Interviewer: The target is a ketosteroid isomerase-like protein from Longispora.

Target sequence: MSDILETIDTLYAALDARDGDAMAACYHPEARFRDPLFDLRGAEIGAMWRMLTSRSEDLRAEVSDIRVTGDTKALAHWTARYTFGQRPVVNEVRAAYRFADDARIIDHVDAFDLTYWAGQALGGIPALVTRMPGGAGLLRRKVRRQLDAHMAQSGE

Starting minibinder sequence: MSEEDARLLYAALLKVIEELIDEPEILAELDAMSDEEKFEFLKDYALRRFGKDNPRLGELIEGIDDWTEEDRKAFLRVMGFTEEQIQ

This is the structural model for those sequences.
Amino acid sequence: MSDILETIDTLYAALDARDGDAMAACYHPEARFRDPLFDLRGAEIGAMWRMLTSRSEDLRAEVSDIRVTGDTKALAHWTARYTFGQRPVVNEVRAAYRFADDARIIDHVDAFDLTYWAGQALGGIPALVTRMPGGAGLLRRKVRRQLDAHMAQSGE
Amino acid sequence: MSEEDARLLYAALLKVIEELIDEPEILAELDAMSDEEKFEFLKDYALRRFGKDNPRLGELIEGIDDWTEEDRKAFLRVMGFTEEQIQ
Repeated sequence: MSDILETIDTLYAALDARDGDAMAACYHPEARFRDPLFDLRGAEIGAMWRMLTSRSEDLRAEVSDIRVTGDTKALAHWTARYTFGQRPVVNEVRAAYRFADDARIIDHVDAFDLTYWAGQALGGIPALVTRMPGGAGLLRRKVRRQLDAHMAQSGE
Repeated sequence: MSEEDARLLYAALLKVIEELIDEPEILAELDAMSDEEKFEFLKDYALRRFGKDNPRLGELIEGIDDWTEEDRKAFLRVMGFTEEQIQ
């Protein structure tokens, strides 16, 4: 129980410090991560966090309301504040985790309002598109391509 | 307008948005526009981007100004609106 709380605290302290390597270490090698933009497995999770933290100069993150819901499960709320391009973003995220026996994260689901995020990060037209058929998929494909390019350049 | 044509036009809209996501200055200009101005901008953008190389799509884009009520409903169906919402 306390080990999984330490894992959660470590993850968001690392995000707040923009330390993608420390974030990657919080995950089991066979973990899955899903949010509105990504569906990732294994080493892809660390690659995503390294990409996102390397691209931000001002990202701050805070976790709160951590609740253990089972022997290997927890919920939390977390907030990210950063500049995307020249646009300020505040993203409020609800998180659910399942943990392996060694307290590393093996299943991680983040939920946030994609339309609201897109409005902040990209503008009103992209926000509207996220509610249309294929619109969210468009964004998912773009971020997947960005991740693939990052992994190719970094050797991941 | 046929369902096939509506889907072709919708795919063009999505392609335009995909390109504009990489254009933060244009996205900022769009945010400042009225809904009517946004529509005209996106129509003109799509026509310039696709009209020369895809004459069928160019005709569909230019024809938006002349849509009947049935044309509007066909496009809204492709966008995922229910029949109740379309009314």

Designer: All structures and effects on binding here are computed estimates, presumably reasonable but not measured.

Interviewer: The first round changes the binder's glutamate 18 to valine and glycine 80 to valine. What happens?

Designer: Predicted binding is sharply reduced, and no reliable complex emerges. In the parent, the best design so far, Glu18 on helix 1 lies against the target's Leu138 and forms a salt bridge with its Arg145, which valine cannot do. The binder's Gly80, in a loop, only grazes the target's Pro133. Either substitution could be responsible.

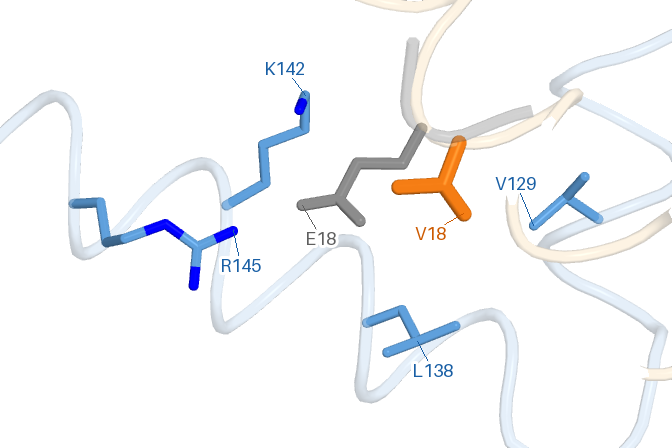
Glutamate 18 to valine near the target's Leu138 and Arg145, with the old side chain gray, the new one orange and target residues blue. The close-ups each come from a single predicted structure, whose polar contacts are dashed; the discussion ignores those that don't recur across predictions.

Interviewer: What about aspartate 31 to lysine, on helix 2?

Designer: Predicted affinity decreases steeply, leaving the binder's placement uncertain. Asp31 pairs with the target's Arg87 and hydrogen bonds to the backbone of its Gly124. Lysine reverses the charge, probably turning attraction to the arginine into repulsion.

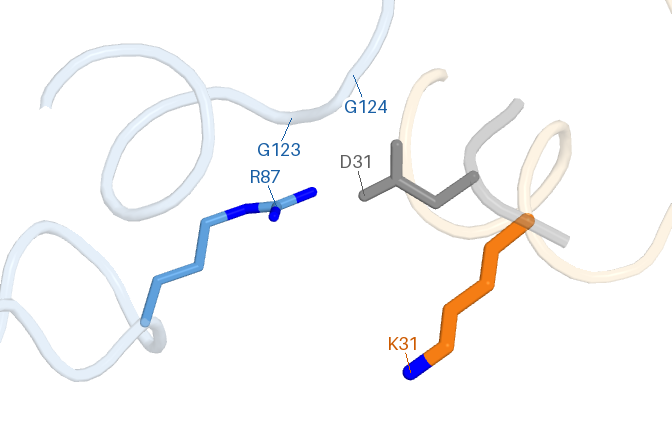
Aspartate 31 to lysine, overlaid on the parent's pose, with the target's Arg87 and Gly124.

Interviewer: And leucine 27 to phenylalanine, on the same helix?

Designer: That is predicted to be highly deleterious, with no dependable binding arrangement. Leu27 rests on the target's Leu122 and Pro126. Phenylalanine is also hydrophobic, but its larger, rigid ring may not fit there.

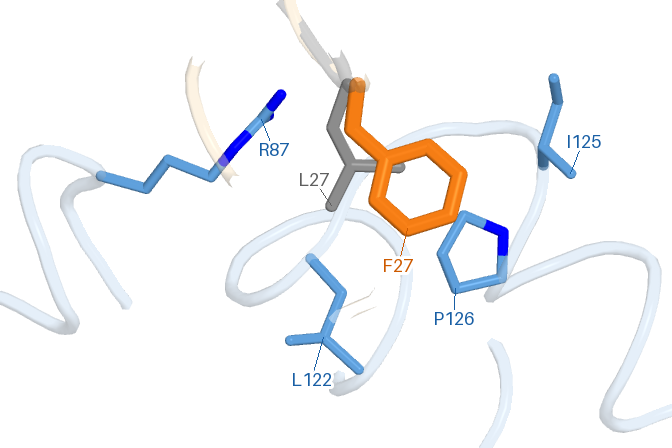
Leucine 27 to phenylalanine beside the target's Leu122 and Pro126.

Interviewer: How does glutamate 18 to leucine fare?

Designer: Predicted binding is greatly reduced, and the docking becomes uncertain. Leucine could in principle cover the target's Leu138, but it has no charge to offer Arg145, which suggests the salt bridge matters.

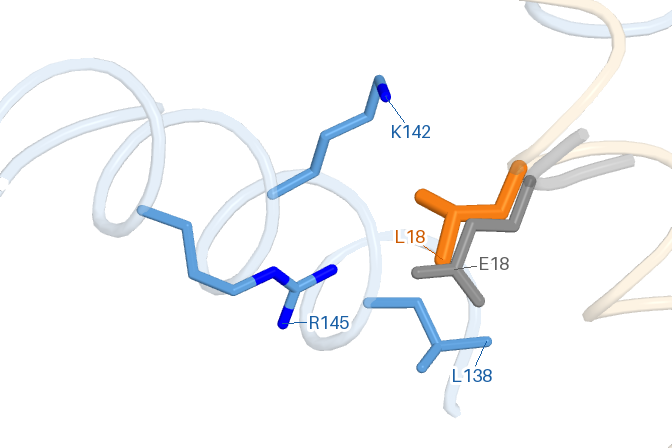
Glutamate 18 to leucine near the target's Leu138 and Arg145.

Interviewer: And glutamate 18 to tryptophan?

Designer: Predicted affinity decreases sharply, again without a trustworthy complex. A large aromatic surface apparently cannot replace the charge pairing with the target's Arg145, and its bulk may add crowding.

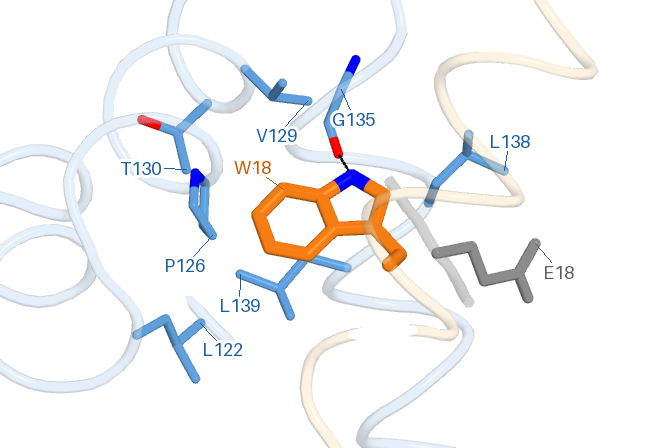
Tryptophan replacing glutamate 18, with target residues including Val129, Leu138 and Leu139.

Interviewer: What does aspartate 22 to serine do, further along helix 1?

Designer: It is predicted to be strongly deleterious, and the binder finds no convincing position. Asp22 forms a salt bridge with the target's Lys142. Serine is polar but short and neutral, so polarity alone seems insufficient.

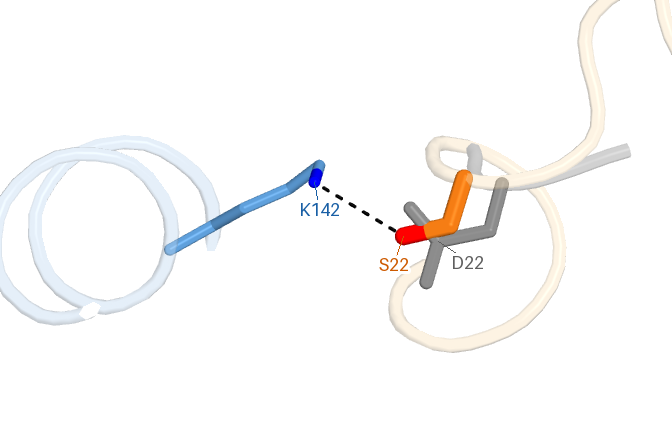
Aspartate 22 to serine with the target's Lys142.

Interviewer: Next is alanine 28 to glutamine, on helix 2.

Designer: Predicted binding is essentially unchanged. Ala28 only brushes the target's Arg87, and the longer glutamine brushes both Gln86 and Arg87. This looks like a tolerant edge position. The starting design remains the parent.

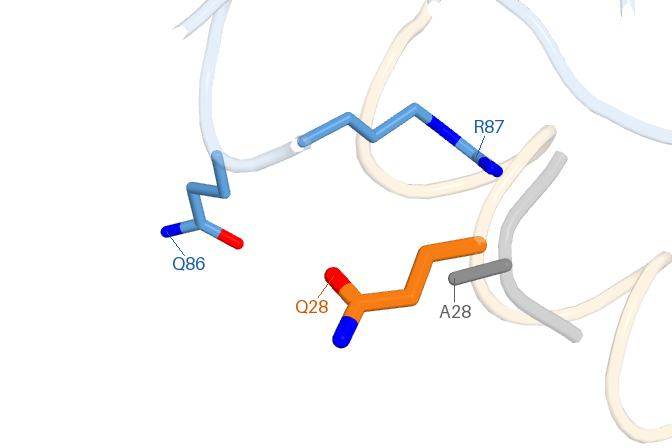
Alanine 28 to glutamine near the target's Gln86 and Arg87.

Interviewer: What about isoleucine 21 to leucine, on helix 1?

Designer: Predicted affinity increases greatly, and this becomes the parent. Ile21 sits against the target's Leu122, Leu139 and Lys142. Leucine gives up Leu122, keeps the other two, adds Pro126 and Leu138, and makes a backbone hydrogen bond to Lys142. The binder's Glu18 also gains a salt bridge with the target's Arg141. Leucine is the same size but branches further from the backbone, which plausibly seats the helix better.

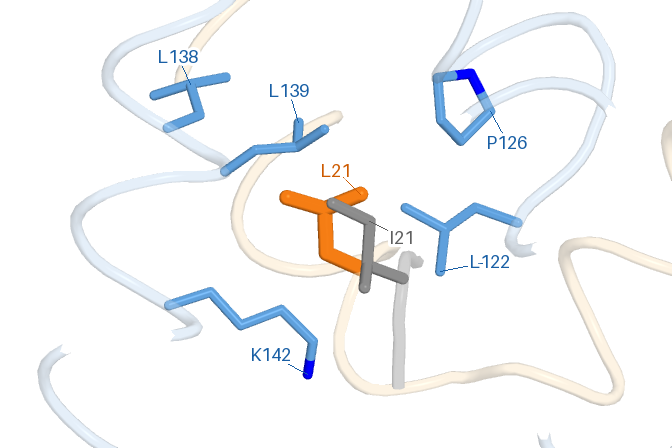
Isoleucine 21 to leucine among the target's Leu122, Pro126, Leu138, Leu139 and Lys142.

Interviewer: Then glutamate 18 to methionine, together with leucine 21 to alanine?

Designer: Predicted binding is heavily reduced, with no reliable placement. Methionine cannot form salt bridges with the target's Arg141 and Arg145, and alanine is probably too small to fill the space leucine occupies. This round cannot separate their effects.

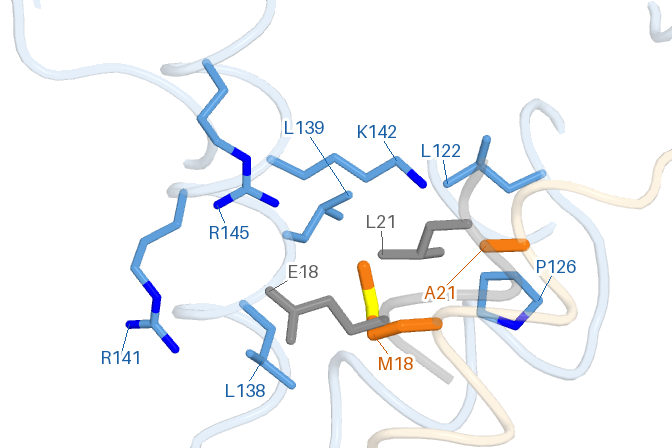
Glutamate 18 to methionine and leucine 21 to alanine, with the target's Leu138, Leu139, Arg141 and Arg145.

Interviewer: How about tyrosine 10 to phenylalanine, on helix 1?

Designer: It is predicted to be about neutral, so the parent stays. Both rings lie on the target's Met132 and Pro133. Removing the hydroxyl costs the hydrogen bond to the Pro133 backbone, and the binder's Leu21 loses its backbone bond to Lys142. Neither bond seems essential, so the ring probably does the work here.

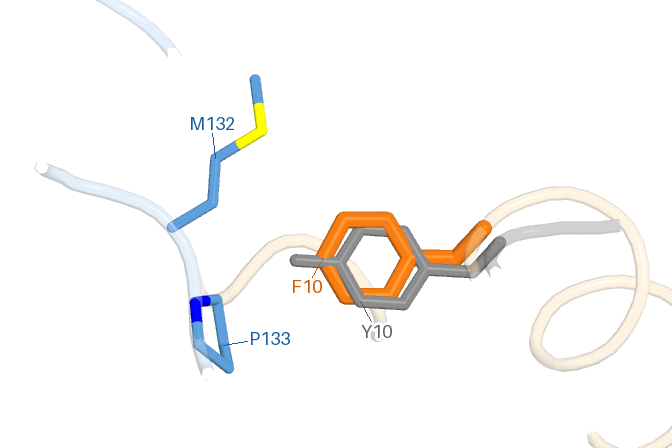
Tyrosine 10 to phenylalanine against the target's Met132 and Pro133.

Interviewer: And glutamate 18 to alanine with leucine 21 to isoleucine?

Designer: Predicted affinity decreases by a wide margin. Ala18 still touches the target's Leu138, but both salt bridges are gone. Ile21 returns to its original contacts, losing the target's Pro126 and Leu138. The reversal alone could explain much of the drop, so alanine's share is unclear.

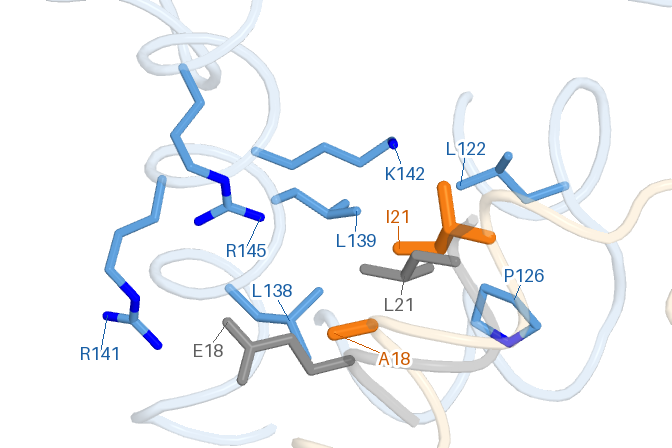
Glutamate 18 to alanine and leucine 21 to isoleucine, with the target's Leu122, Leu138, Arg141 and Arg145.

Interviewer: What happens with leucine 42 to valine, on helix 3?

Designer: Predicted binding is strongly reduced. Both side chains only skim the target's Ile125, so the direct contact does not explain it. Elsewhere, the binder's Glu18 loses its bridge to Arg141, while its Leu27 gains a backbone hydrogen bond to Arg87. Valine, smaller and less suited to helices, may shift the binder's own packing.

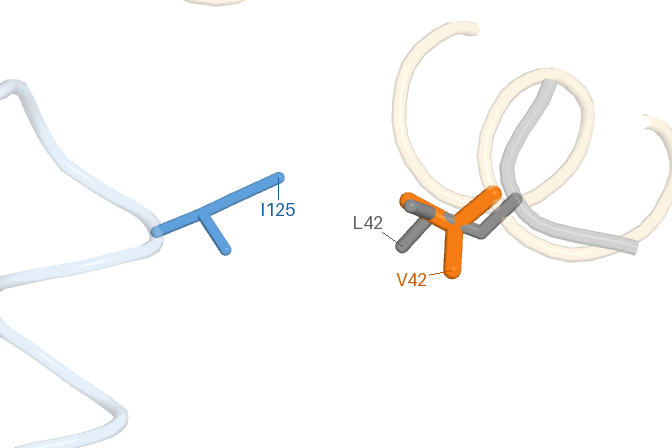
Leucine 42 to valine near the target's Ile125.

Interviewer: Now leucine 13 to phenylalanine and isoleucine 17 to valine, both on helix 1?

Designer: The pair is predicted to be beneficial, and both substitutions carry forward into the new parent. Leu13 hardly reaches the target's Met132, whereas Phe13 settles against Val129 and Met132. Val17 keeps isoleucine's contacts with the target's Ile125, Val129 and Leu138. The ring may cover more hydrophobic surface while valine makes room, but neither can be credited alone.

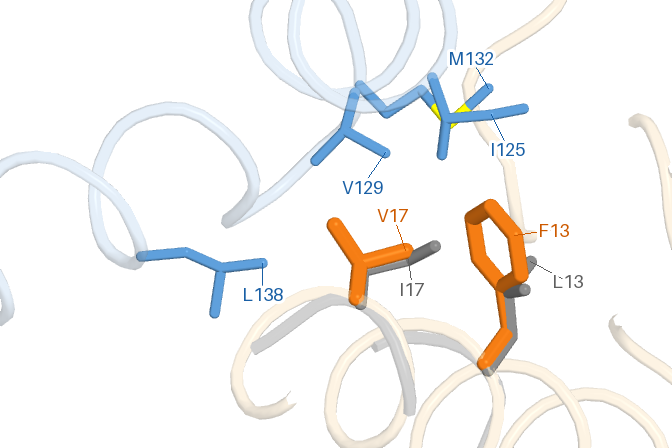
Leucine 13 to phenylalanine and isoleucine 17 to valine, with the target's Ile125, Val129, Met132 and Leu138.

Interviewer: And valine 17 to methionine?

Designer: Predicted affinity decreases substantially. Met17 keeps the target's Ile125 and Val129 but loses Leu138. The binder's Phe13 also loses Val129, although its Leu30 picks up Ile125. A long, flexible chain seems to disturb a spot that suits compact, branched ones.

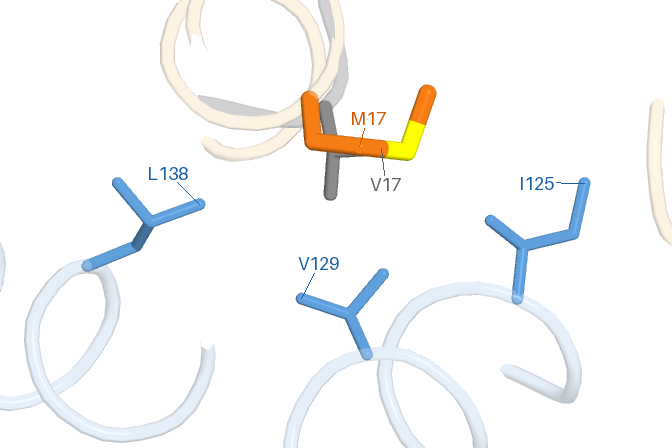
Valine 17 to methionine among the target's Ile125, Val129 and Leu138.

Interviewer: What about aspartate 31 to tyrosine with lysine 38 to valine?

Designer: Together they are predicted to be severely deleterious, and no credible complex forms. Tyrosine removes the charge that pairs with the target's Arg87. Lys38, on the binder's helix 3, has only marginal contact with the target's Ile125. Losing the aspartate is the likelier cause, though valine may contribute.

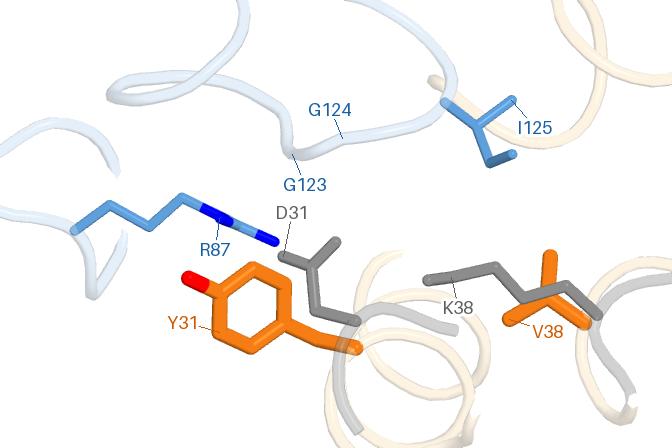
Aspartate 31 to tyrosine and lysine 38 to valine, overlaid on the parent's pose, with the target's Arg87, Gly124 and Ile125.

Interviewer: And aspartate 31 to threonine by itself?

Designer: Predicted binding is drastically reduced, with the docking again unresolved. Threonine is near aspartate's size and can hydrogen bond, but it is uncharged. The site by the target's Arg87 and Gly124 appears to need the carboxylate itself.

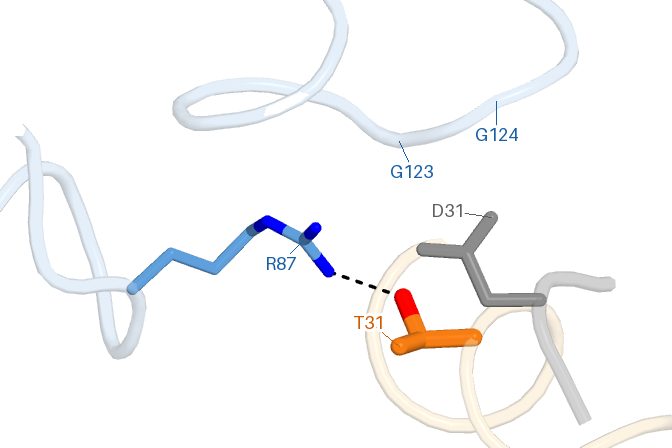
Aspartate 31 to threonine with the target's Arg87 and Gly124.

Interviewer: How does glutamate 18 to methionine do on its own?

Designer: Predicted affinity decreases, though less steeply than in the other rounds involving this position, and the parent stays. Met18 holds on to the target's Leu138 but loses the bridges to Arg141 and Arg145. The binder's Val17 and Leu21 both leave Leu138, and Leu21 picks up Leu122. This parent's packing may cushion the lost charge, but glutamate is still favored.

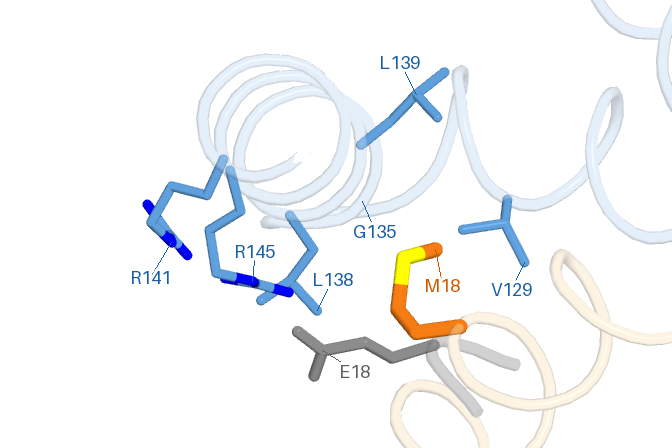
Glutamate 18 to methionine near the target's Leu138, Arg141 and Arg145.

Interviewer: Which design comes out best overall?

Designer: The one combining isoleucine 21 to leucine, leucine 13 to phenylalanine and isoleucine 17 to valine. Its predicted binding is greatly improved over the start, and its interface is modelled with confidence.

Final sequence: MSEEDARLLYAAFLKVVEELLDEPEILAELDAMSDEEKFEFLKDYALRRFGKDNPRLGELIEGIDDWTEEDRKAFLRVMGFTEEQIQ

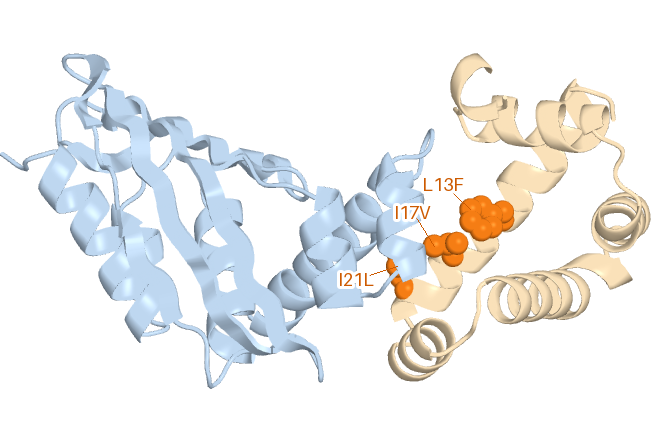
The whole final complex, with the target pale blue, the binder pale orange and side chains that differ from the start as orange spheres.

Interviewer: So what does this target want from a binder?

Designer: The predictions favor closely fitted hydrophobic side chains on the target's patch from Ile125 to Leu139, flanked by acidic ones. On the binder, that means an aromatic ring at 10, phenylalanine at 13 alongside valine at 17, and leucine at 21 and 27. The binder's Leu14 and Met79 also contact this patch, though neither is varied.

For charge, they favor the binder's Glu18 facing the target's Arg141 and Arg145, Asp22 facing Lys142, and Asp31 facing Arg87 and the Gly124 backbone. They argue against neutralizing any of these acids or reversing the charge at 31, and against methionine at 17, isoleucine at 21 and phenylalanine at 27. They also disfavor valine at 42, even though that position scarcely meets the target.